The binder covers a largely nonpolar patch of prolines, isoleucines and aromatic rings on its target, a PEP-utilising enzyme mobile domain-containing protein. All structures and outcomes here are computed predictions, not measurements.

Target sequence: MVYGFETQKRNIDEGPILQGFPVSPGRVTAPASVILTPGDFEKMMPDTILVCPTIIPAWTPLLAHGKGLVTDIGGVAAHGSIVAREYGIPAVLGTGNGRERIVSGQRVTVDGVDGTVTLAV

Starting binder, a helical miniprotein of 81 residues: GSERLLRRAVRKVARRFGLSEEAEEFIFEQLAELMEDLDDAEFVEMARNIAYIMEPTWSDRRYEAFGEAVLAEFRYLLRNQ

Predicted starting complex, target first:
């Protein structure tokens, strides 16, 4: 196994597009639920894009209600990539700064083919 | 069984690395959920990722060292069961 801390490095103040690894195909636009710690678990809203540091077992039930996945760390072979593909949801992992650039409720577009997360204004 | 040994391993290593009791317990719970399905490399990756969630301030090397230490202690305890 694997890489865990891979990111697509970017200047954090660059425009409305975050780049990461395209790990599960599809394109979805929905509000974000930013879940950073176990204390945030109850803040997950149905039909939202899960934004989190990485995927661990506690986050798995959240994915069942999610429309997409964005993580700070992870790559094509990471655990989170496997899980996202099993759930069949669009996913971009390893953005490096998603949790700093995205707030809960913000609409974002996850493109799991291009490896981009577009922030809505 | 092996969950008790994992808890001991996580407790020892988490305290050595300065993690809170809350982080220690969470790390144990997540690893216990998966431990029978993970090889050594996957175990280290998962331990690193959980530590990153609970303490996002370490260097990459420190996360790796933490994951390796938990695995090593767990294997030691299993051998000496």
């Amino acid at each position: 196994m694997v890489y865990g801390f891979e990111t697509q490095k970017r200047n954090i103040d660059e425009g409305p597009i975050l780049q990461g690894f395209p790990v599960s195909p599809g394109r979805v636009t929905a509000p974000a639920s930013v879940i950073l710690t176990p204390g945030d678990f109850e803040k997950m809203m149905p039909d939202t894009i899960l934004v989190c540091p990485t995927i661990i077992p506690a986050w798995t039930p959240l994915l069942a209600h999610g429309k997409g996945l964005v993580t700070d760390i992870g790559g094509v072979a990471a655990h989170g990539s496997i899980v996202a593909r099993e759930y069949g949801i669009p996913a971009v992992l390893g953005t490096g700064n998603g949790r700093e650039r995205i707030v809960s409720g913000q609409r974002v577009t996850v493109d799991g083919v291009d490896g981009t997360v577009t922030l809505a204004v | 069984g092996s969950e008790r040994l994992l808890r001991r391993a996580v407790r020892k290593v988490a305290r050595r690395f300065g993690l809170s009791e809350e982080a220690e317990e969470f790390i144990f719970e997540q690893l216990a959920e998966l431990m029978e399905d993970l090889d050594d490399a996957e175990f280290v990756e998962m331990a690193r990722n959980i530590a990153y969630i609970m303490e996002p301030t370490w260097s990459d090397r420190r996360y790796e060292a933490f994951g390796e230490a938990v695995l090593a202690e767990f294997r030691y305890l299993l051998r000496n069961q």

Every mutation is in the binder, and each round builds on and is compared with the best design so far.

## Round 1

Glu33 rests on the target's Pro57, and Asp60 on its Phe5. Do E33R and D60A weaken predicted binding?

No, it is about equivalent, and the starting design stays. Both replacements keep those contacts, suggesting that neither depends on a negative charge.

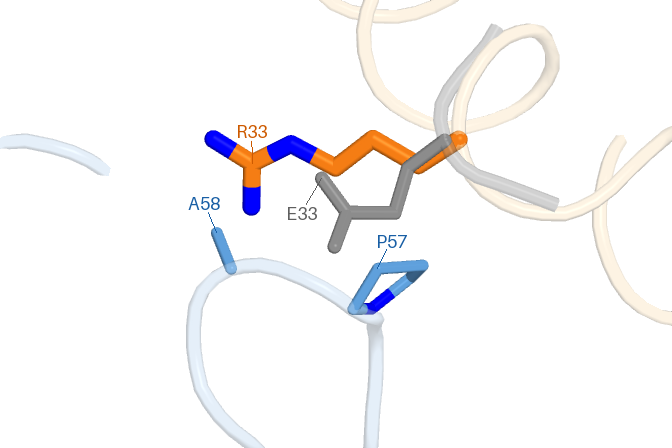
E33R beside the target's Pro57 and Ala58, with the old side chain gray, the new one orange and target residues blue. Only one of the repeated predictions is pictured each time, with dashes for its possible hydrogen bonds; the text follows the consensus of the predictions, so the two can differ.

## Round 2

Ile50 touches the target's Ile56, while Tyr52 meets its Phe5, Pro53 and Ile73 and hydrogen-bonds to its Arg99. I50R with Y52F improves predicted binding: agree or disagree?

Disagree; it fares far worse, with no reliable docking. A charge beside nonpolar Ile56 or the missing tyrosine hydroxyl could be responsible.

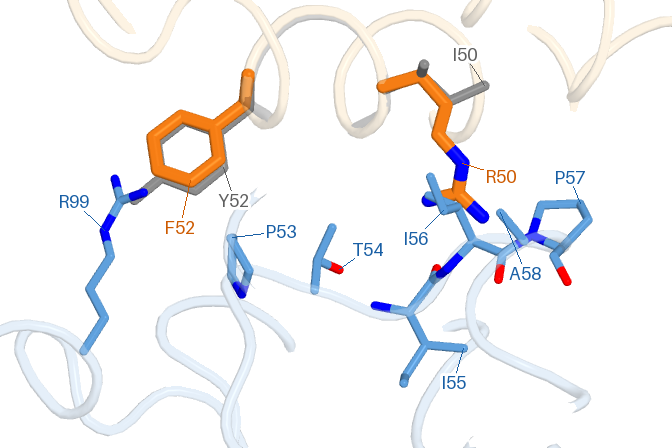
I50R and Y52F overlaid on the earlier pose, near the target's Pro53, Ile56 and Arg99.

## Round 3

Arg48 lies against the target's Phe5, and Met54 has no lasting contact. Should R48F with M54Y count as a predicted gain in binding?

Yes, and both are carried forward. Tyr54 settles on the target's Thr37 and Pro38, while Phe48 finds no consistent partner. Binder Tyr52 gains a hydrogen bond to the target's Asp72, though binder Gln30 loses its bond to the target's Ala58 backbone. An aromatic ring against proline plausibly helps, but neither mutation is tested alone.

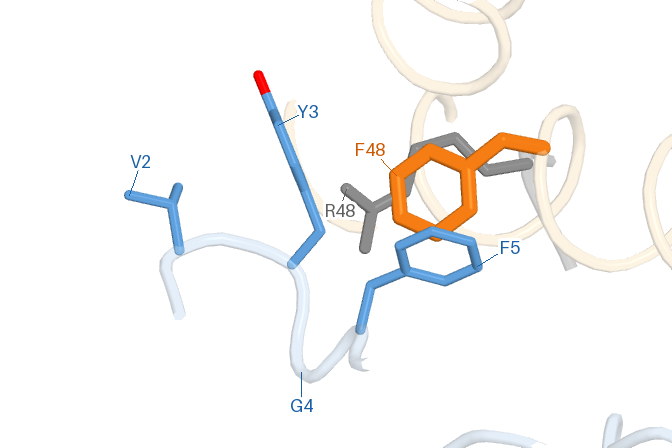
R48F near the target's Tyr3 and Phe5.

## Round 4

Neither Glu36 nor Phe48 consistently touches the target. Do E36D and F48M make a weaker or stronger predicted partner?

Stronger, it appears, and both are kept. The new residues make no lasting contact either, so the contacts leave this gain unexplained.

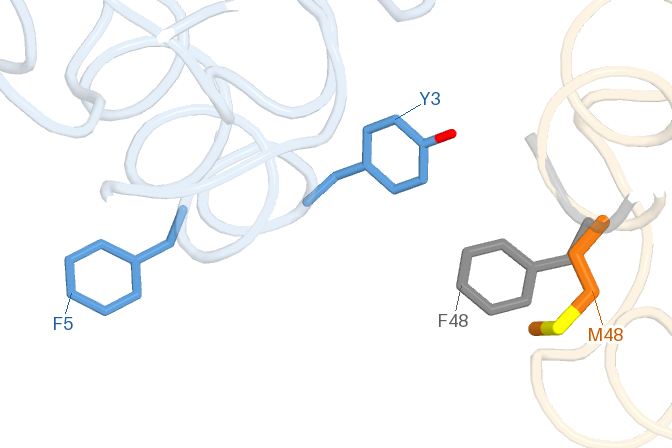
F48M near the target's Tyr3 and Phe5.

## Round 5

Met46 covers the target's Ile56 and Pro57, and Ile53 nestles among its Thr37, Pro53, Thr54 and Trp59. Would M46I with I53D weaken modelled binding?

Yes, greatly, and no dependable complex emerges. Burying aspartate's charge beside tryptophan is probably costly, though the branched Ile46 may also fit poorly.

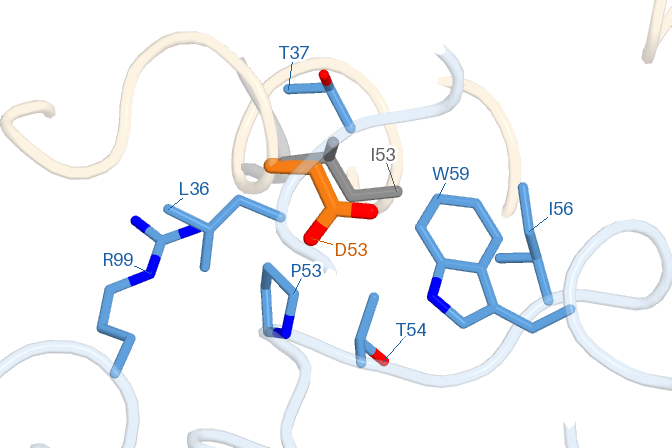
I53D overlaid on the earlier pose, among the target's Thr37, Pro53, Thr54 and Trp59.

## Round 6

Tyr54 leans on the target's Thr37 and Pro38, while Tyr63 has no regular partner there. Would you agree that Y54E with Y63E is predicted to bind better?

No; it does far worse, and its placement is uncertain. Glutamate likely cannot replace a ring against proline, and losing Tyr63 might unsettle the binder's own fold.

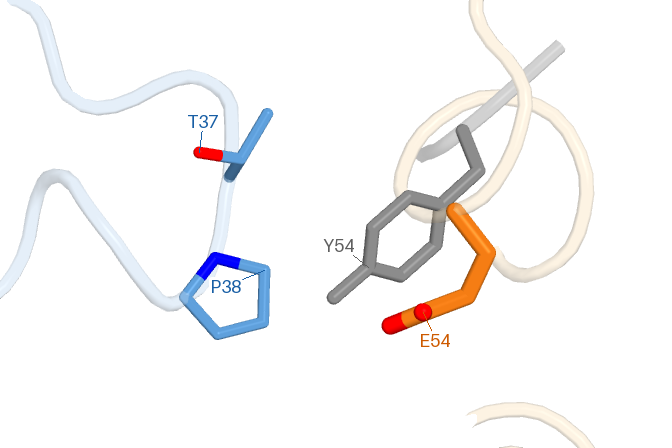
Y54E beside the target's Thr37 and Pro38.

## Round 7

Phe26 spans the target's Pro38, Ile56 and Trp59, and Ile53 sits by its Thr37, Pro53, Thr54 and Trp59. Does F26L with I53L gain predicted binding?

No, it loses heavily. Of those target partners, Leu26 retains only Pro38, and Leu53 lets go of Thr37. Both residues remain hydrophobic, so size and shape seem to matter here.

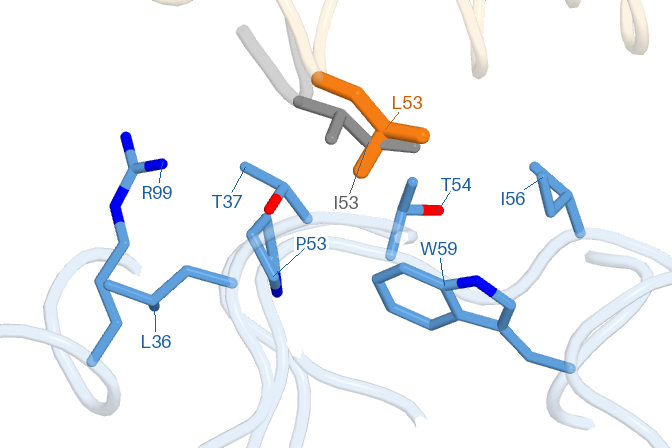
I53L among the target's Thr37, Pro53, Thr54 and Trp59.

## Round 8

Leu34 touches the target's Pro57, and Ile53 occupies the hollow by its Trp59. Is the L34Q and I53F variant a weaker or stronger partner in the model?

Far weaker, it appears, with no trustworthy binding position. Phenylalanine may crowd the hollow, while glutamine offers proline a less greasy neighbour.

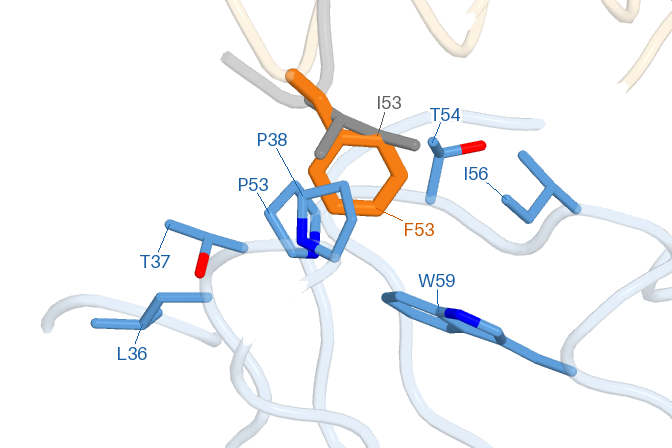
I53F near the target's Thr37, Pro53 and Trp59.

## Round 9

Ile50 meets the target's Ile56, one helical turn from where Ile53 meets its Trp59. Might I50W with I53L reduce predicted affinity?

Yes, sharply, leaving no credible docked structure. Tryptophan may be too bulky, but Leu53 could also account for the loss.

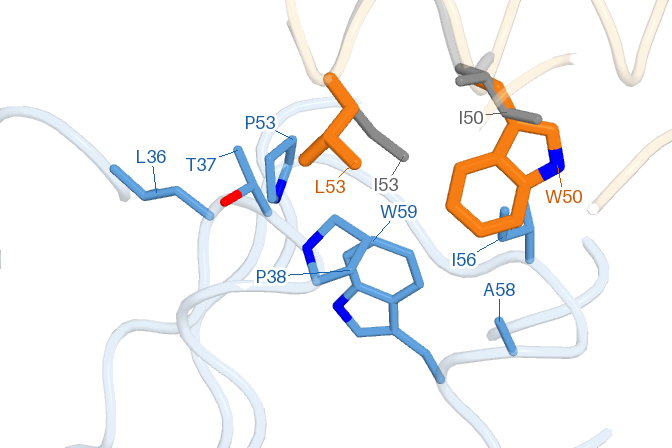
I50W and I53L overlaid on the earlier pose, by the target's Ile56 and Trp59.

## Round 10

Glu22 grazes the target's Thr37, while Tyr52 lies on its Pro53 and Ile73 and hydrogen-bonds to its Asp72. E22Q with Y52R should bind better in the model: agree or disagree?

Disagree; it is far worse and cannot be placed reliably. Arginine could in principle pair with Asp72, but probably replaces the ring's packing poorly. Gln22's share is unknown.

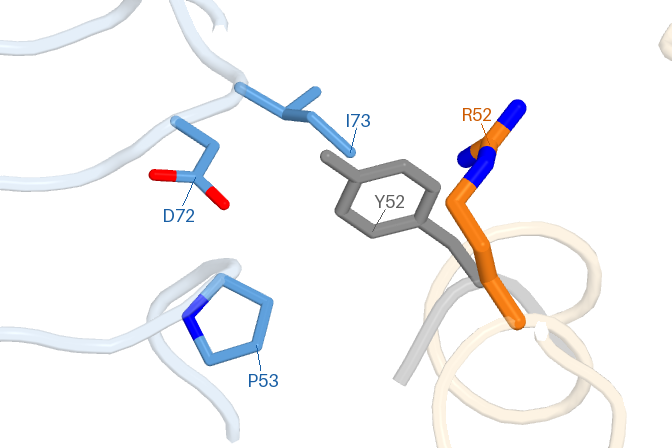
Y52R near the target's Pro53, Asp72 and Ile73.

## Round 11

Met48 and Glu64 both lack lasting target contacts. Should M48F with E64N be considered a predicted gain?

Yes, and the pair is carried forward. Phe48 now lies along the target's Phe5, Glu6 and Thr7. Asn64 reaches its Met1, Gly4 and Phe5, hydrogen-bonding to the Phe5 backbone, and binder Val44, Asp60 and Tyr63 also engage this N-terminal stretch. Phe48 made no consistent contact in round 3, so its value likely depends on its surroundings, perhaps on Asn64 holding the stretch in place.

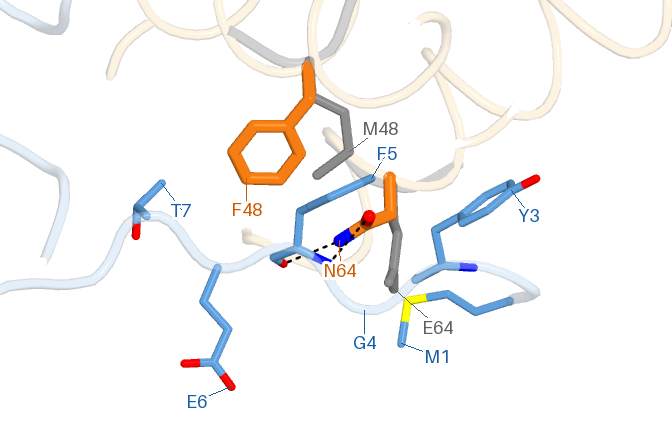
M48F and E64N along the target's Met1 and Tyr3 through Thr7, with the old binder overlaid on the new pose.

## Round 12

Tyr52 contacts the target's Thr7, Pro53, Asp72 and Ile73, and Asn64 bonds to its Phe5 backbone. Do Y52I and N64L make a weaker or stronger predicted partner?

Much weaker, apparently, with no convincing complex. Isoleucine lacks tyrosine's reach and leucine's side chain cannot hydrogen-bond, so either could be the cause.

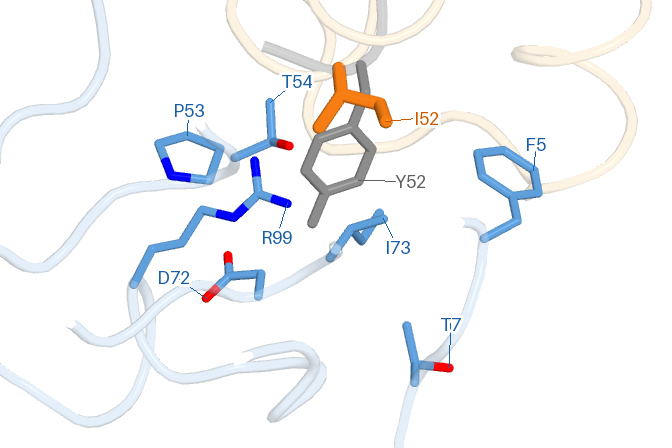
Y52I near the target's Thr7, Pro53, Asp72 and Ile73.

## Round 13

Phe26 covers the target's Pro38, Ile56, Ala58 and Trp59, and Ala41 touches its Tyr3. Would F26N with A41L weaken computed binding?

Yes, by a wide margin. Leu41 adds the target's Phe5 to its contacts, but Asn26 only brushes Pro38. As in round 7, losing the broad ring is a likely cause.

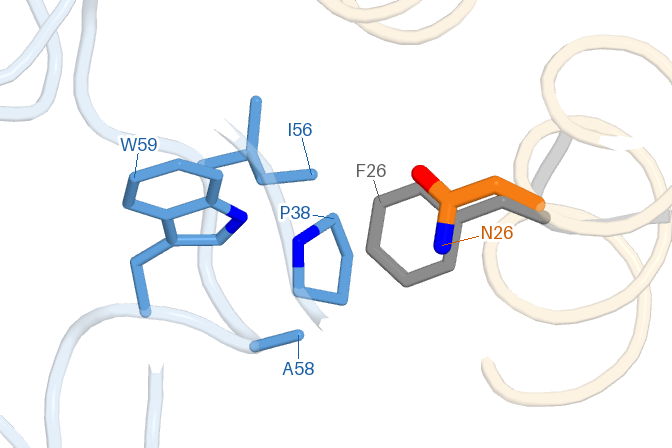
F26N facing the target's Pro38, Ile56, Ala58 and Trp59.

## Round 14

Phe48 lines the target's Phe5 through Thr7, and Asn64 holds its Phe5 backbone. Would you agree that F48W with N64K improves predicted binding?

No; it is far worse. Trp48 keeps the target's Phe5 but trades Glu6 and Thr7 for Ile73, and Lys64 skims Phe5 without the hydrogen bond. Binder Ala41 and Val44 also lose their hold, suggesting that the larger side chains displace the N-terminal stretch.

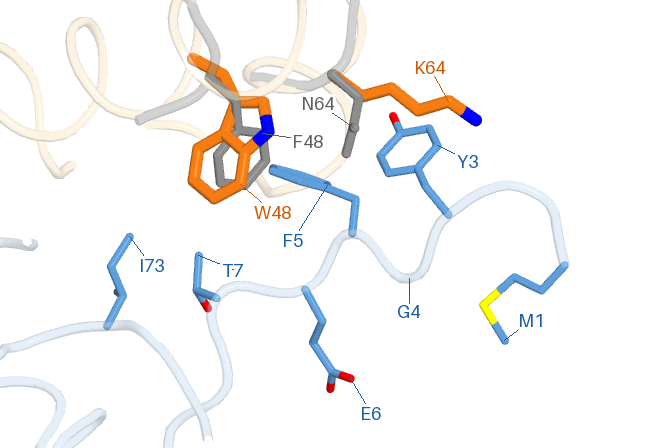
F48W and N64K near the target's Phe5, Glu6, Thr7 and Ile73.

## Round 15

Ile53 touches the target's Thr37, Thr54 and Trp59, while Pro56, in a binder loop, rests on its Arg99. Is I53L with P56I a predicted gain?

No, a large loss, with docking left unresolved. Leucine may again fit badly, or removing proline may loosen the loop.

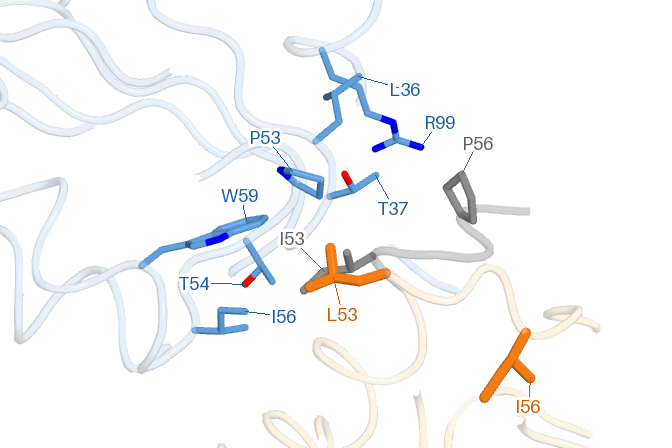
I53L and P56I near the target's Thr37, Trp59 and Arg99.

## Round 16

Gln30 lightly brushes the target's Ile56 and Ala58, and Ile53 sits against its Trp59. Is the Q30R and I53L variant expected to be a weaker or stronger partner?

Far weaker, it appears, with no reliable placement. Every variant containing Leu53 has fared badly, which points to a preference for isoleucine's shape, although each carries another mutation.

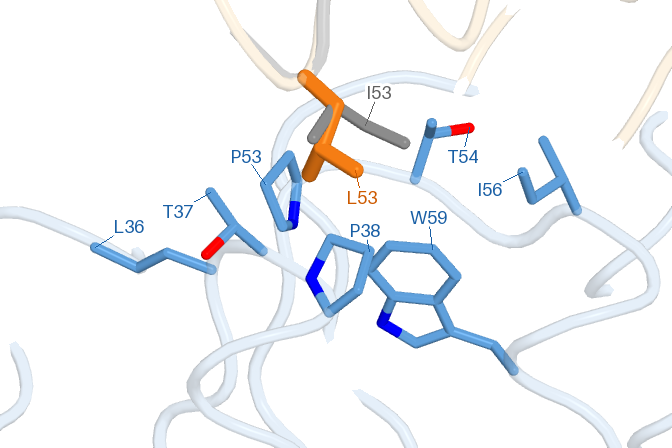
I53L overlaid on the earlier pose, among the target's Thr37, Thr54 and Trp59.

## Round 17

Val44 rests on the target's Tyr3 and Phe5, and Pro56 on its Arg99. Do V44S and P56Y weaken predicted binding?

Yes, substantially. Tyr56 still touches Arg99, but Ser44 loses both rings, and binder Phe48 slips off the target's Glu6 and Thr7. Serine is probably too small and polar here, though the altered loop may contribute.

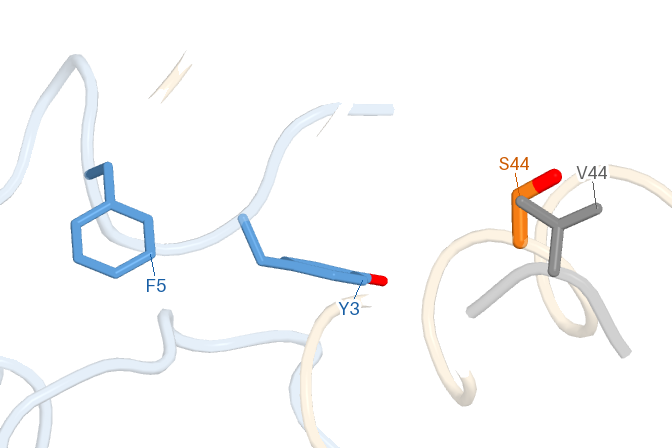
V44S beside the target's Tyr3 and Phe5.

## What the predictions favor

The best design overall comes from round 11 and differs from the start by E36D, R48F, M54Y and E64N. It is predicted to bind far better, with a confidently modelled interface.

Final binder: GSERLLRRAVRKVARRFGLSEEAEEFIFEQLAELMDDLDDAEFVEMAFNIAYIYEPTWSDRRYNAFGEAVLAEFRYLLRNQ

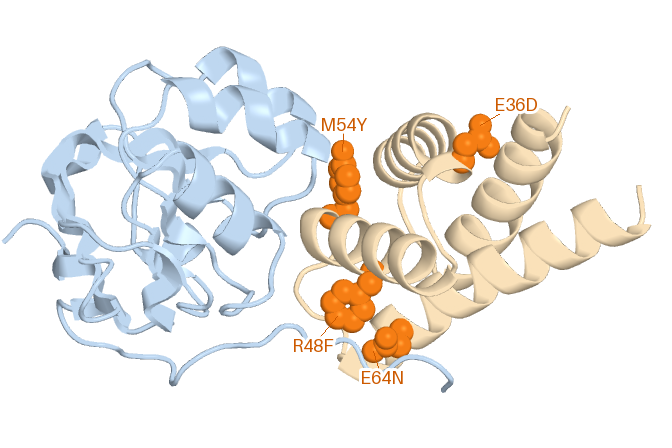
The final complex, with the target pale blue, the binder pale orange and side chains that differ from the start as orange spheres.

Because mutations came in pairs, preferences at single positions are inferences. On the target's nonpolar patch, the predictions favor a broad ring at binder position 26 over Pro38, Ile56 and Trp59, and isoleucines at 50 and 53 against Ile56 and Trp59 respectively. Binder Tyr54 suits the target's Thr37 and Pro38, Tyr52 bridges its Pro53, Asp72 and Ile73, and Met46 covers its Ile56 and Pro57.

Along the target's N-terminal stretch, they favor nonpolar Val44 and Phe48 on the binder, with a short hydrogen-bonding side chain at 64, as in asparagine. Binder Asp60 and Glu68 add backbone hydrogen bonds there, while Pro56 meets the target's Arg99.

The predictions argue against charges at binder positions 50 and 52 through 54, smaller side chains at 26 or 44, bulkier ones at 48, 50 or 64, and replacing Pro56 or Ile53, even with leucine for the latter.